# Side-chain edits in a nanobody against a Bacteroidota lysozyme

The surface this nanobody covers on its target, a lysozyme from Bacteroidota, has two main parts. One is a stretch of strands and loops offering backbone hydrogen bonds and small nonpolar patches. The other is a group of helices and adjoining loops bearing several tyrosines. All structures and outcomes here are computed, and none comes from an experiment.

Target sequence: MKTSQKGINLILSFEGFSSKPYLDSAKIPTIGYGNTYYPGGKKVTMTDPAISKEKGAELFSSVLPTYEKIVYNKIKVGLTQNQFDALVSHTYNTGGSDGLFSLVNKKAGESEIRNWFTTKYITAGGKTLNGLIRRRKAEADMFFSK

Starting nanobody: EVQLVESGGGLVQPGGSLTLSCAASGFTFSSFNMAWYRQAPGKKRELVAGISTDGLAVYMDSVKGRFTISRDNAKNSVYLQMNSLRAEDTAVYYCAAVRPSRRDRTDYWGQGTLVTVSS

A model of the two together, with the target as the first chain:
């Protein structure tokens, strides 16, 4: 299963874009929507030329299969497209949550899964971030959308 | 469910060496850049060294040539080899996992391990 355009748009709506290289909080050169390397494995450098949003989306899409594979390998039940897209978005941002995957695999009820989305993985550096709260709500809403 | 657990801190004489380790669990370790930060009493937390998913290392100037960061994705671990330690290296050292996102990124932090360099 591949992430739909709606799912890609969800992820990119929460990722900032940079046309120029920048340093992340670990001082690693980064570009676009968060790429640290290009297709083929060449690493981003601080002297790399600026890229367009279209190129940035292309670079993002090149790393997306890594996160789709995590969801595919961890989920043992059937998923709708909206459910798959929501889990890929969550996994891209968090690195994957075995707790969330376990709830999905158990076919847990909507309230329990929504509670997981909205109360877990909403902090960075020990601080709750409003942007993460909004992101988790949007992911939960997509997971349960028809 | 995410854990970063630092170890290897302790008391050491100036000129000595220590190896810090950080064991990670509960997330896809290989998809994160990793870093060591330190915080001395009364000072802001500062980056010491960072390492990309593919092993590109960066260092603050004051530790370059003395410290080496490395990672082992198979063991979900990151290391900091600290040589030629000085009194000013005394601090709590924190392991961190970071996404290279510009906004709304999830970062994970350990509880820290104390390094004391006594003269």
């Amino acid at each position: 299963m591949k992430t739909s355009q709606k799912g890609i748009n969800l992820i990119l709506s929460f990722e900032g874009f940079s046309s120029k290289p920048y340093l992340d909080s670990a001082k690693i050169p980064t570009i676009g929507y968060g790429n640290t390397y290009y297709p083929g494995g060449k690493k981003v450098t601080m002297t790399d030329p600026a890229i367009s949003k279209e190129k940035g989306a292309e670079l993002f899409s090149s790393v997306l299969p890594t996160y789709e594979k995590i969801v595919y390998n961890k989920i043992k039940v059937g998923l709708t497209q909206n459910q798959f897209d929501a889990l890929v978005s969550h996994t891209y941002n968090t690195g994957g949550s075995d707790g969330l995957f376990s709830l999905v695999n158990k076919k847990a009820g909507e309230s329990e899964i929504r509670n997981w989305f909205t109360t877990k993985y909403i902090t960075a550096g020990g601080k709750t971030l409003n942007g993460l709260i909004r992101r988790r709500k949007a992911e939960a809403d997509m997971f349960f959308s028809k | 469910e995410v854990q970063l657990v630092e170890s290897g801190g302790g008391l050491v004489q100036p000129g000595g060496s220590l190896t810090l380790s950080c064991a990670a669990s509960g997330f896809t370790f290989s998809s994160f850049n990793m870093a060591w930060y330190r915080q001395a009493p009364g000072k802001k937390r500062e980056l010491v060294a960072g390492i990309s998913t593919d092993g590109l290392a960066v260092y603050m100037d004051s530790v370059k040539g003395r410290f080496t960061i490395s990672r082992d994705n198979a063991k979900n671990s990151v290391y900091l080899q600290m040589n030629s330690l000085r009194a000013e290296d005394t601090a709590v050292y924190y392991c961190a996992a970071v996404r290279p996102s510009r906004r709304d990124r999830t970062d994970y932090w350990g509880q820290g391990t104390l390094v004391t360099v006594s003269s």

Numbering is sequential along each chain, with no antibody scheme. Each mutant is built on the running best and compared with it.

## G26R

The CDR1 edit G26R comes out level with the start in the prediction and is not kept. Glycine only grazes target G96 and Y121, and arginine grazes G96 alone, so the long side chain appears to find no useful partner.

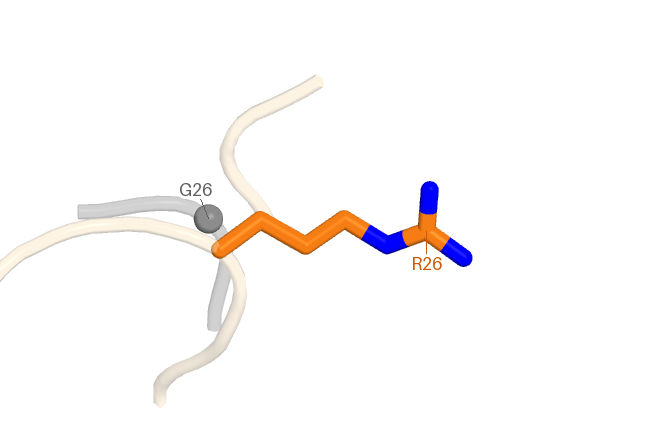
G26R, with no target residue near enough to draw; close-ups show the old side chain in gray, the new one in orange and target residues in blue. Here and below, any dashes link polar atoms that lie close in one sampled model; a bond that most other predictions lack is treated as absent in the text.

## R99H

R99H, in CDR3, also roughly ties in the prediction, so the start remains the running best. Arginine hydrogen-bonds to target Y67 and the backbone of Y92. Histidine keeps the backbone bond and rests against target Y92 and N93, while binder P100 loses contact with target T36. The gains and losses may cancel.

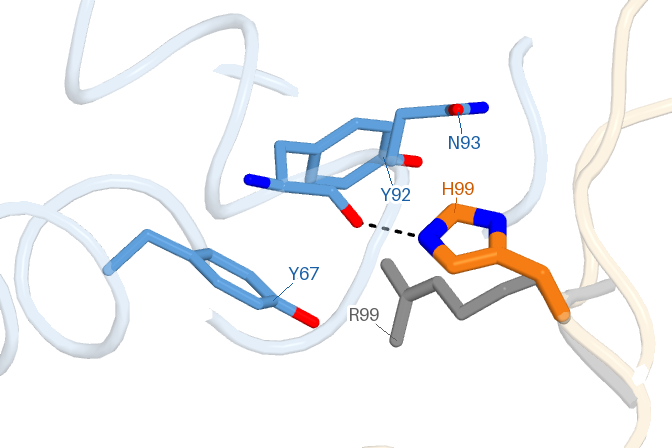
R99H beside target Y67, Y92 and N93.

## D54L and S101G

Together, D54L in CDR2 and S101G in CDR3 come out far ahead in the prediction, and both are carried forward. Where aspartate hardly reaches target Y37 and K43, leucine lies against target Y37 and G41, a sensible pairing of a nonpolar side chain with an aromatic ring. At 101, serine's hydrogen bond to target E15 gives way to bonds from the glycine backbone to target Y22 and D24.

The effects spread. Binder G26 gains a backbone hydrogen bond to target Y121, and binder F27 and V98 meet target G95 and S25, respectively. Binder R99 loses its earlier hydrogen bonds, and P100 leaves target T36. Glycine may let CDR3 settle differently, but neither edit is tested alone, so the credit belongs to the pair.

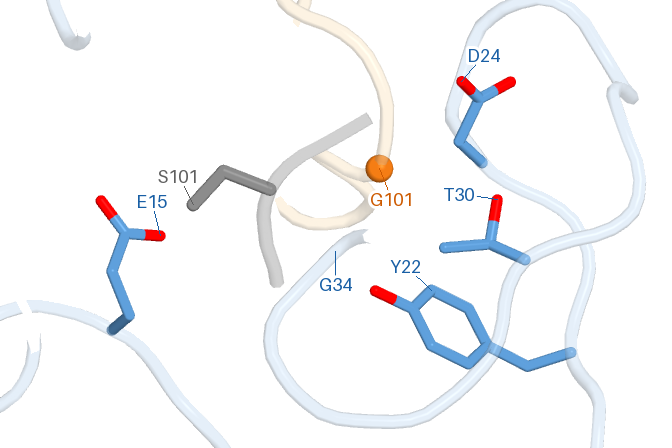
S101G among target E15, Y22, D24, T30 and G34.

## R99I

With R99I, the mutant falls far behind in the prediction. In the running best, R99 now forms a salt bridge with target E15, hydrogen-bonds to Y92 and lies along Y92 and N93. Isoleucine touches target N93 and T94 but cannot replace those polar interactions. The new contacts of binder G26, F27 and V98 also vanish, suggesting that arginine helps seat the wider interface. It stays.

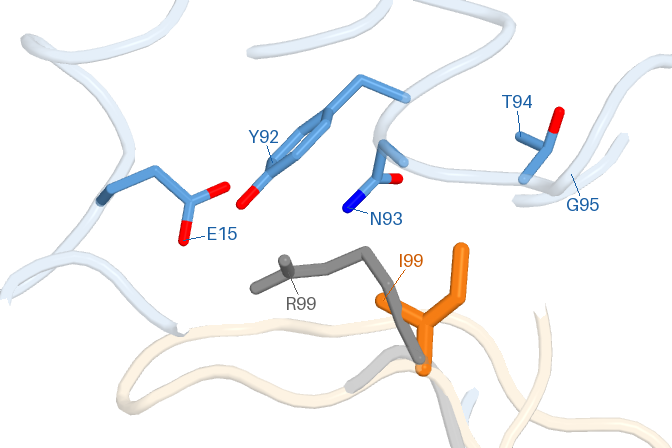
R99I with target E15, Y92, N93, T94 and G95.

## T106V

T106V, in CDR3, comes out ahead in the prediction and joins the running best. Valine swaps threonine's hydroxyl for a methyl while keeping nearly the same shape. Both residues only skim target S25 and A124, so the contacts do not explain the gain.

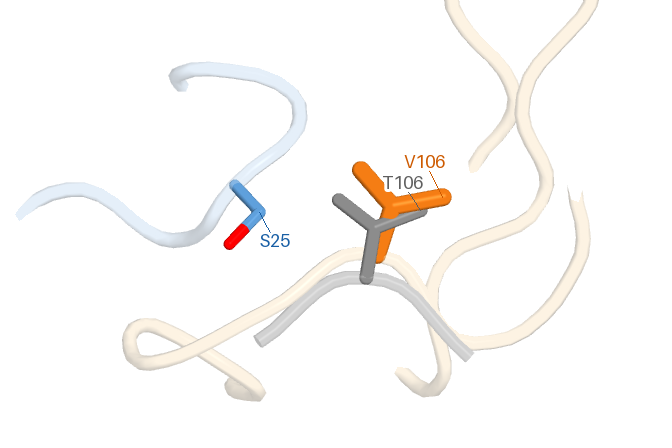
T106V near target S25.

## V58I and G101Y

The prediction puts V58I with G101Y far behind, and both are dropped. In the running best, V58 in CDR2 sits against target K27 and I28, and the G101 backbone bonds to target Y22 and D24. The mutant cannot be placed reliably on the target, so its contacts are unknown. Tyrosine may be too large for the close approach at 101, though V58I could also contribute.

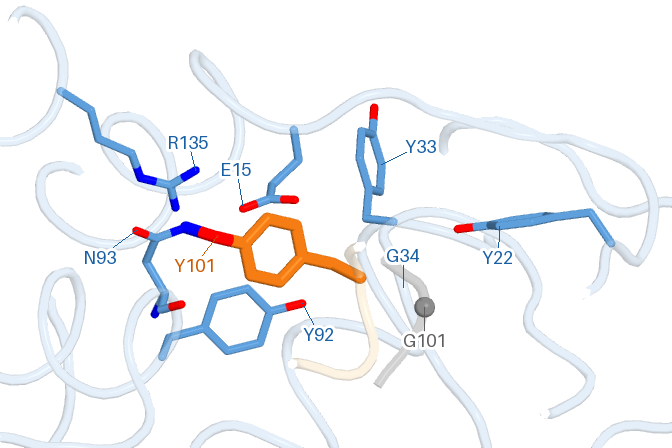
G101Y with target residues including E15, Y22, Y92 and R135.

## Y108F

Y108F, at the end of CDR3, comes out behind in the prediction, so tyrosine stays. Y108 hydrogen-bonds to the backbone of target T94, whereas phenylalanine merely brushes that residue. The side chains differ only by a hydroxyl, which makes the missing bond the likely cause.

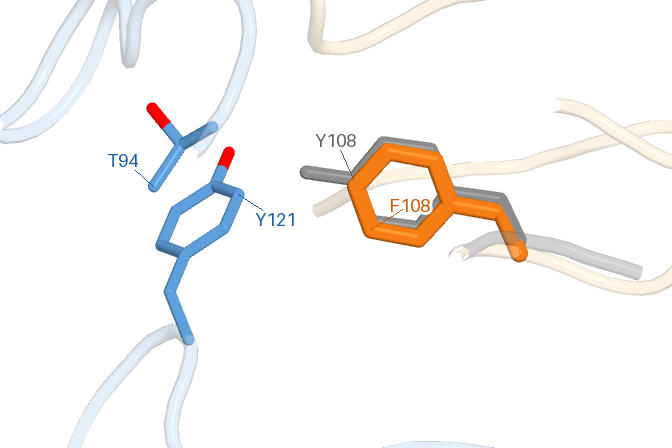
Y108F beside target T94 and Y121.

## T28F

The CDR1 edit T28F leaves the prediction about even and is not adopted. Both residues contact target I70 and share a backbone-to-backbone hydrogen bond with target G95. Phenylalanine loses threonine's side-chain bond to G95 but leans against that residue instead, apparently a fair trade.

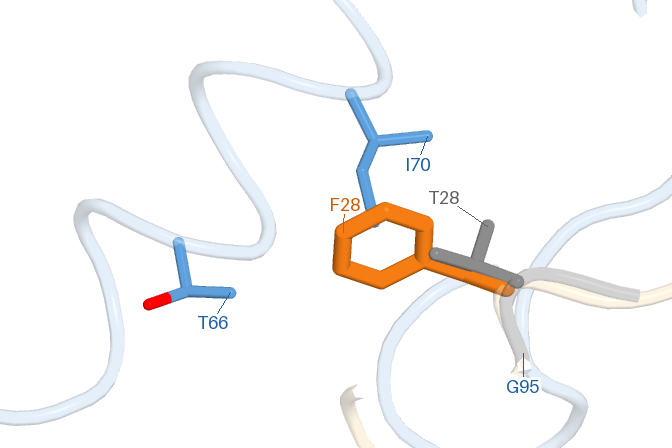
T28F with target T66, I70 and G95.

## G50Y and I51V

Combining G50Y and I51V in CDR2 lands far behind in the prediction, and neither is kept. Binder G50 lightly touches target A26 and I28, and I51 just reaches I28. There is no trustworthy model of the mutant complex. A tyrosine ring might crowd this part of the target, but its effect cannot be separated from that of I51V.

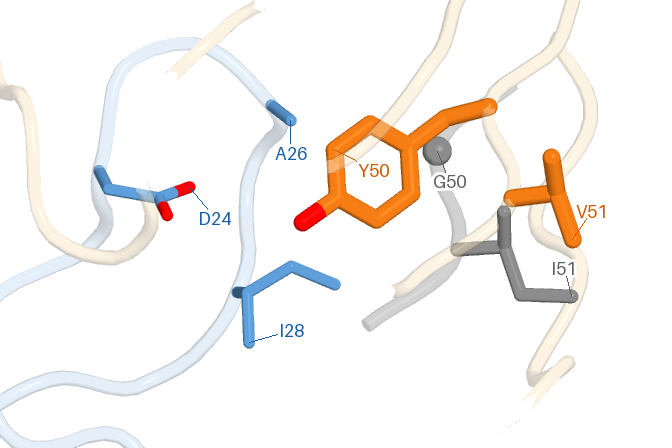
G50Y and I51V near target D24, A26 and I28.

## R105S

R105S, in CDR3, finishes behind in the prediction, so arginine is retained. The backbone hydrogen bond to target S25 survives, but serine lacks arginine's contact with target L129. Arginine's long side chain can supply nonpolar packing as well as charge, which may be its value here. New contacts of binder T28 with target G95 and binder W109 with target G125 apparently do not compensate.

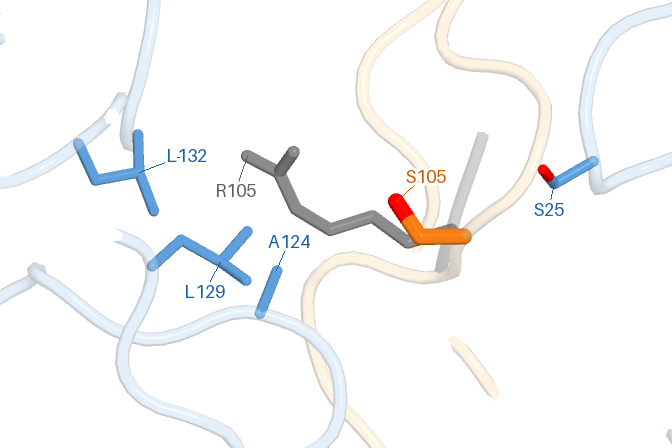
R105S with target S25, A124, L129 and L132.

## S31V

In CDR1, S31V comes out ahead in the prediction and is carried forward. Serine scarcely meets target Y67 and G95, while valine packs against Y67 on a target helix. Its compact nonpolar side chain probably suits the aromatic surface better than a hydroxyl does.

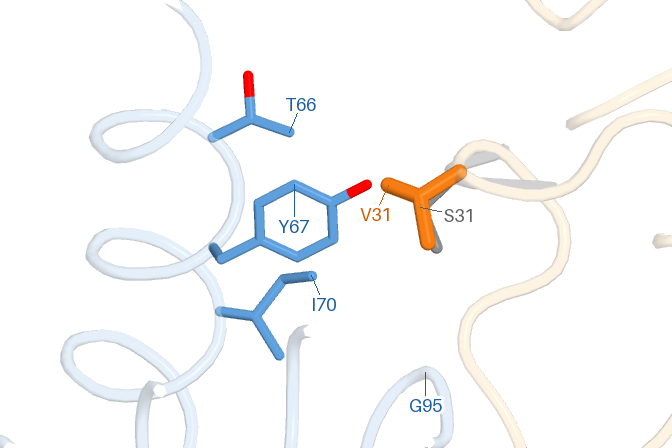
S31V beside target T66, Y67, I70 and G95.

## V31Y and L56F

The mutant carrying V31Y and L56F comes out far behind in the prediction and is set aside. Tyrosine spreads from target Y67 onto T66 and I70. In CDR2, phenylalanine contacts target K43 as leucine does, and binder L54 gains contact with target G41. The extra contacts do not account for the drop. Either ring could strain the fit, but this pair cannot show which.

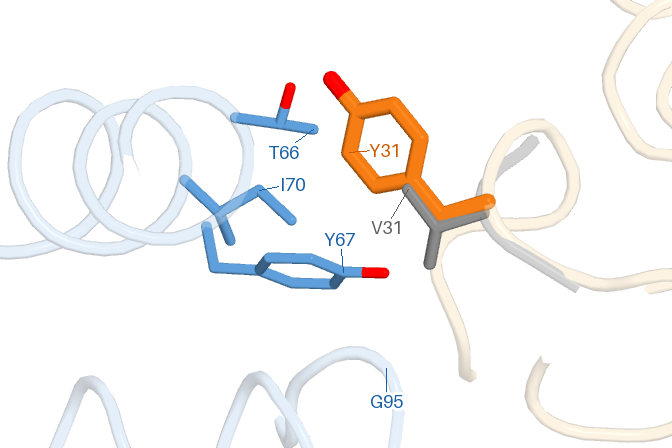
V31Y beside target T66, Y67, I70 and G95.

## S52V

S52V, in CDR2, ends up far behind the running best in the prediction, so serine stays. Serine rests on target I28, and valine touches both I28 and target Y37. No contact is lost, so the cost may come from a branched side chain in a tight space, removal of the hydroxyl, or both.

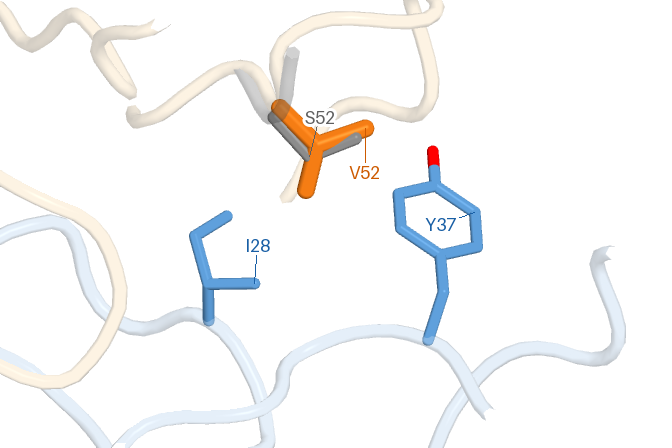
S52V with target I28 and Y37.

## R99P

The prediction places R99P behind, and it is discarded. Proline only grazes target D24 and N93, giving up arginine's salt bridge to E15 and hydrogen bond to Y92. Binder G26 loses its bond to target Y121, and binder V98 its contact with target A26.

In return, binder D107 gains a backbone bond with target G125, and binder R102 is no longer close to the like-charged target R135. These changes may soften the loss. As with isoleucine, removing the polar interactions at 99 seems costly.

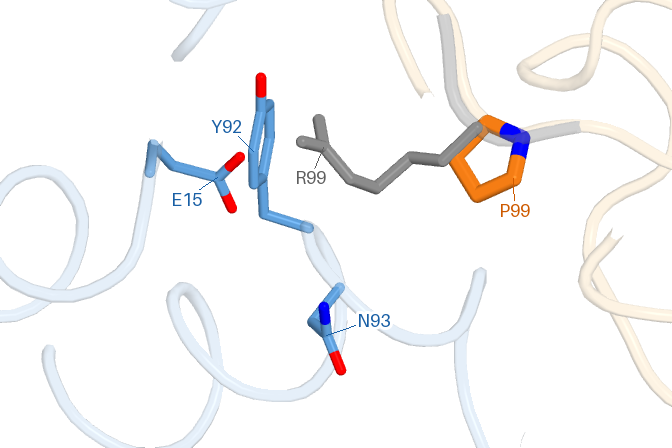
R99P with target E15, Y92 and N93.

## S52T

S52T comes out behind in the prediction, leaving the running best unchanged. Threonine keeps serine's contact with target I28 and adds both packing and a hydrogen bond with target Y37. It is branched like valine but costs less, suggesting that branching fits poorly here and that a hydroxyl offsets part of the penalty.

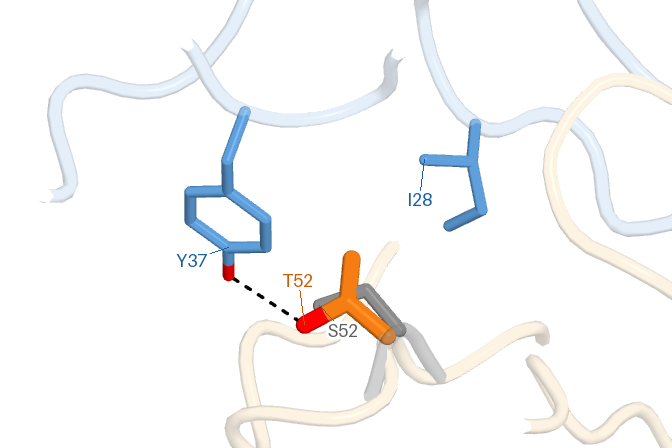
S52T with target I28 and Y37.

## The overall best

The best variant carries S31V, D54L, S101G and T106V. It comes out far ahead of the start in the prediction, with a confidently modelled interface.

Final sequence: EVQLVESGGGLVQPGGSLTLSCAASGFTFSVFNMAWYRQAPGKKRELVAGISTLGLAVYMDSVKGRFTISRDNAKNSVYLQMNSLRAEDTAVYYCAAVRPGRRDRVDYWGQGTLVTVSS

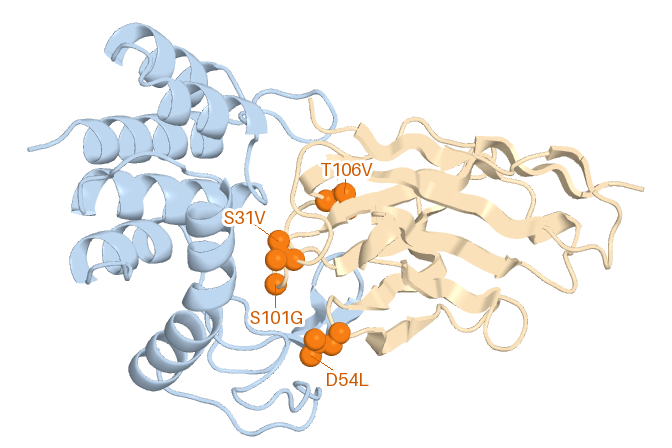
The final complex, with the target in pale blue, the binder in pale orange and the side chains that differ from the start as orange spheres.

## What this target wants from a binder

In CDR3, the predictions favor specific polar contacts: arginine at 99 paired with target E15, the Y108 hydroxyl on the target T94 backbone, and binder backbone bonds to target Y22, D24 and S25. They also favor a long side chain at 105 that reaches target L129 and, for unclear reasons, valine at 106.

In CDR1 and CDR2, they favor modest nonpolar side chains against target tyrosines: valine at 31 on Y67 and leucine at 54 on Y37. That leucine and the glycine at 101 are supported only as a pair. Position 52 does best with serine, while G26R and T28F make little difference.

The predictions argue against nonpolar replacements at 99 and branching at 52. Aromatic rings at 31, 50, 56 and 101 also call for caution, although each is tested only alongside another edit. On this surface, touching more of the target does not reliably improve predicted binding.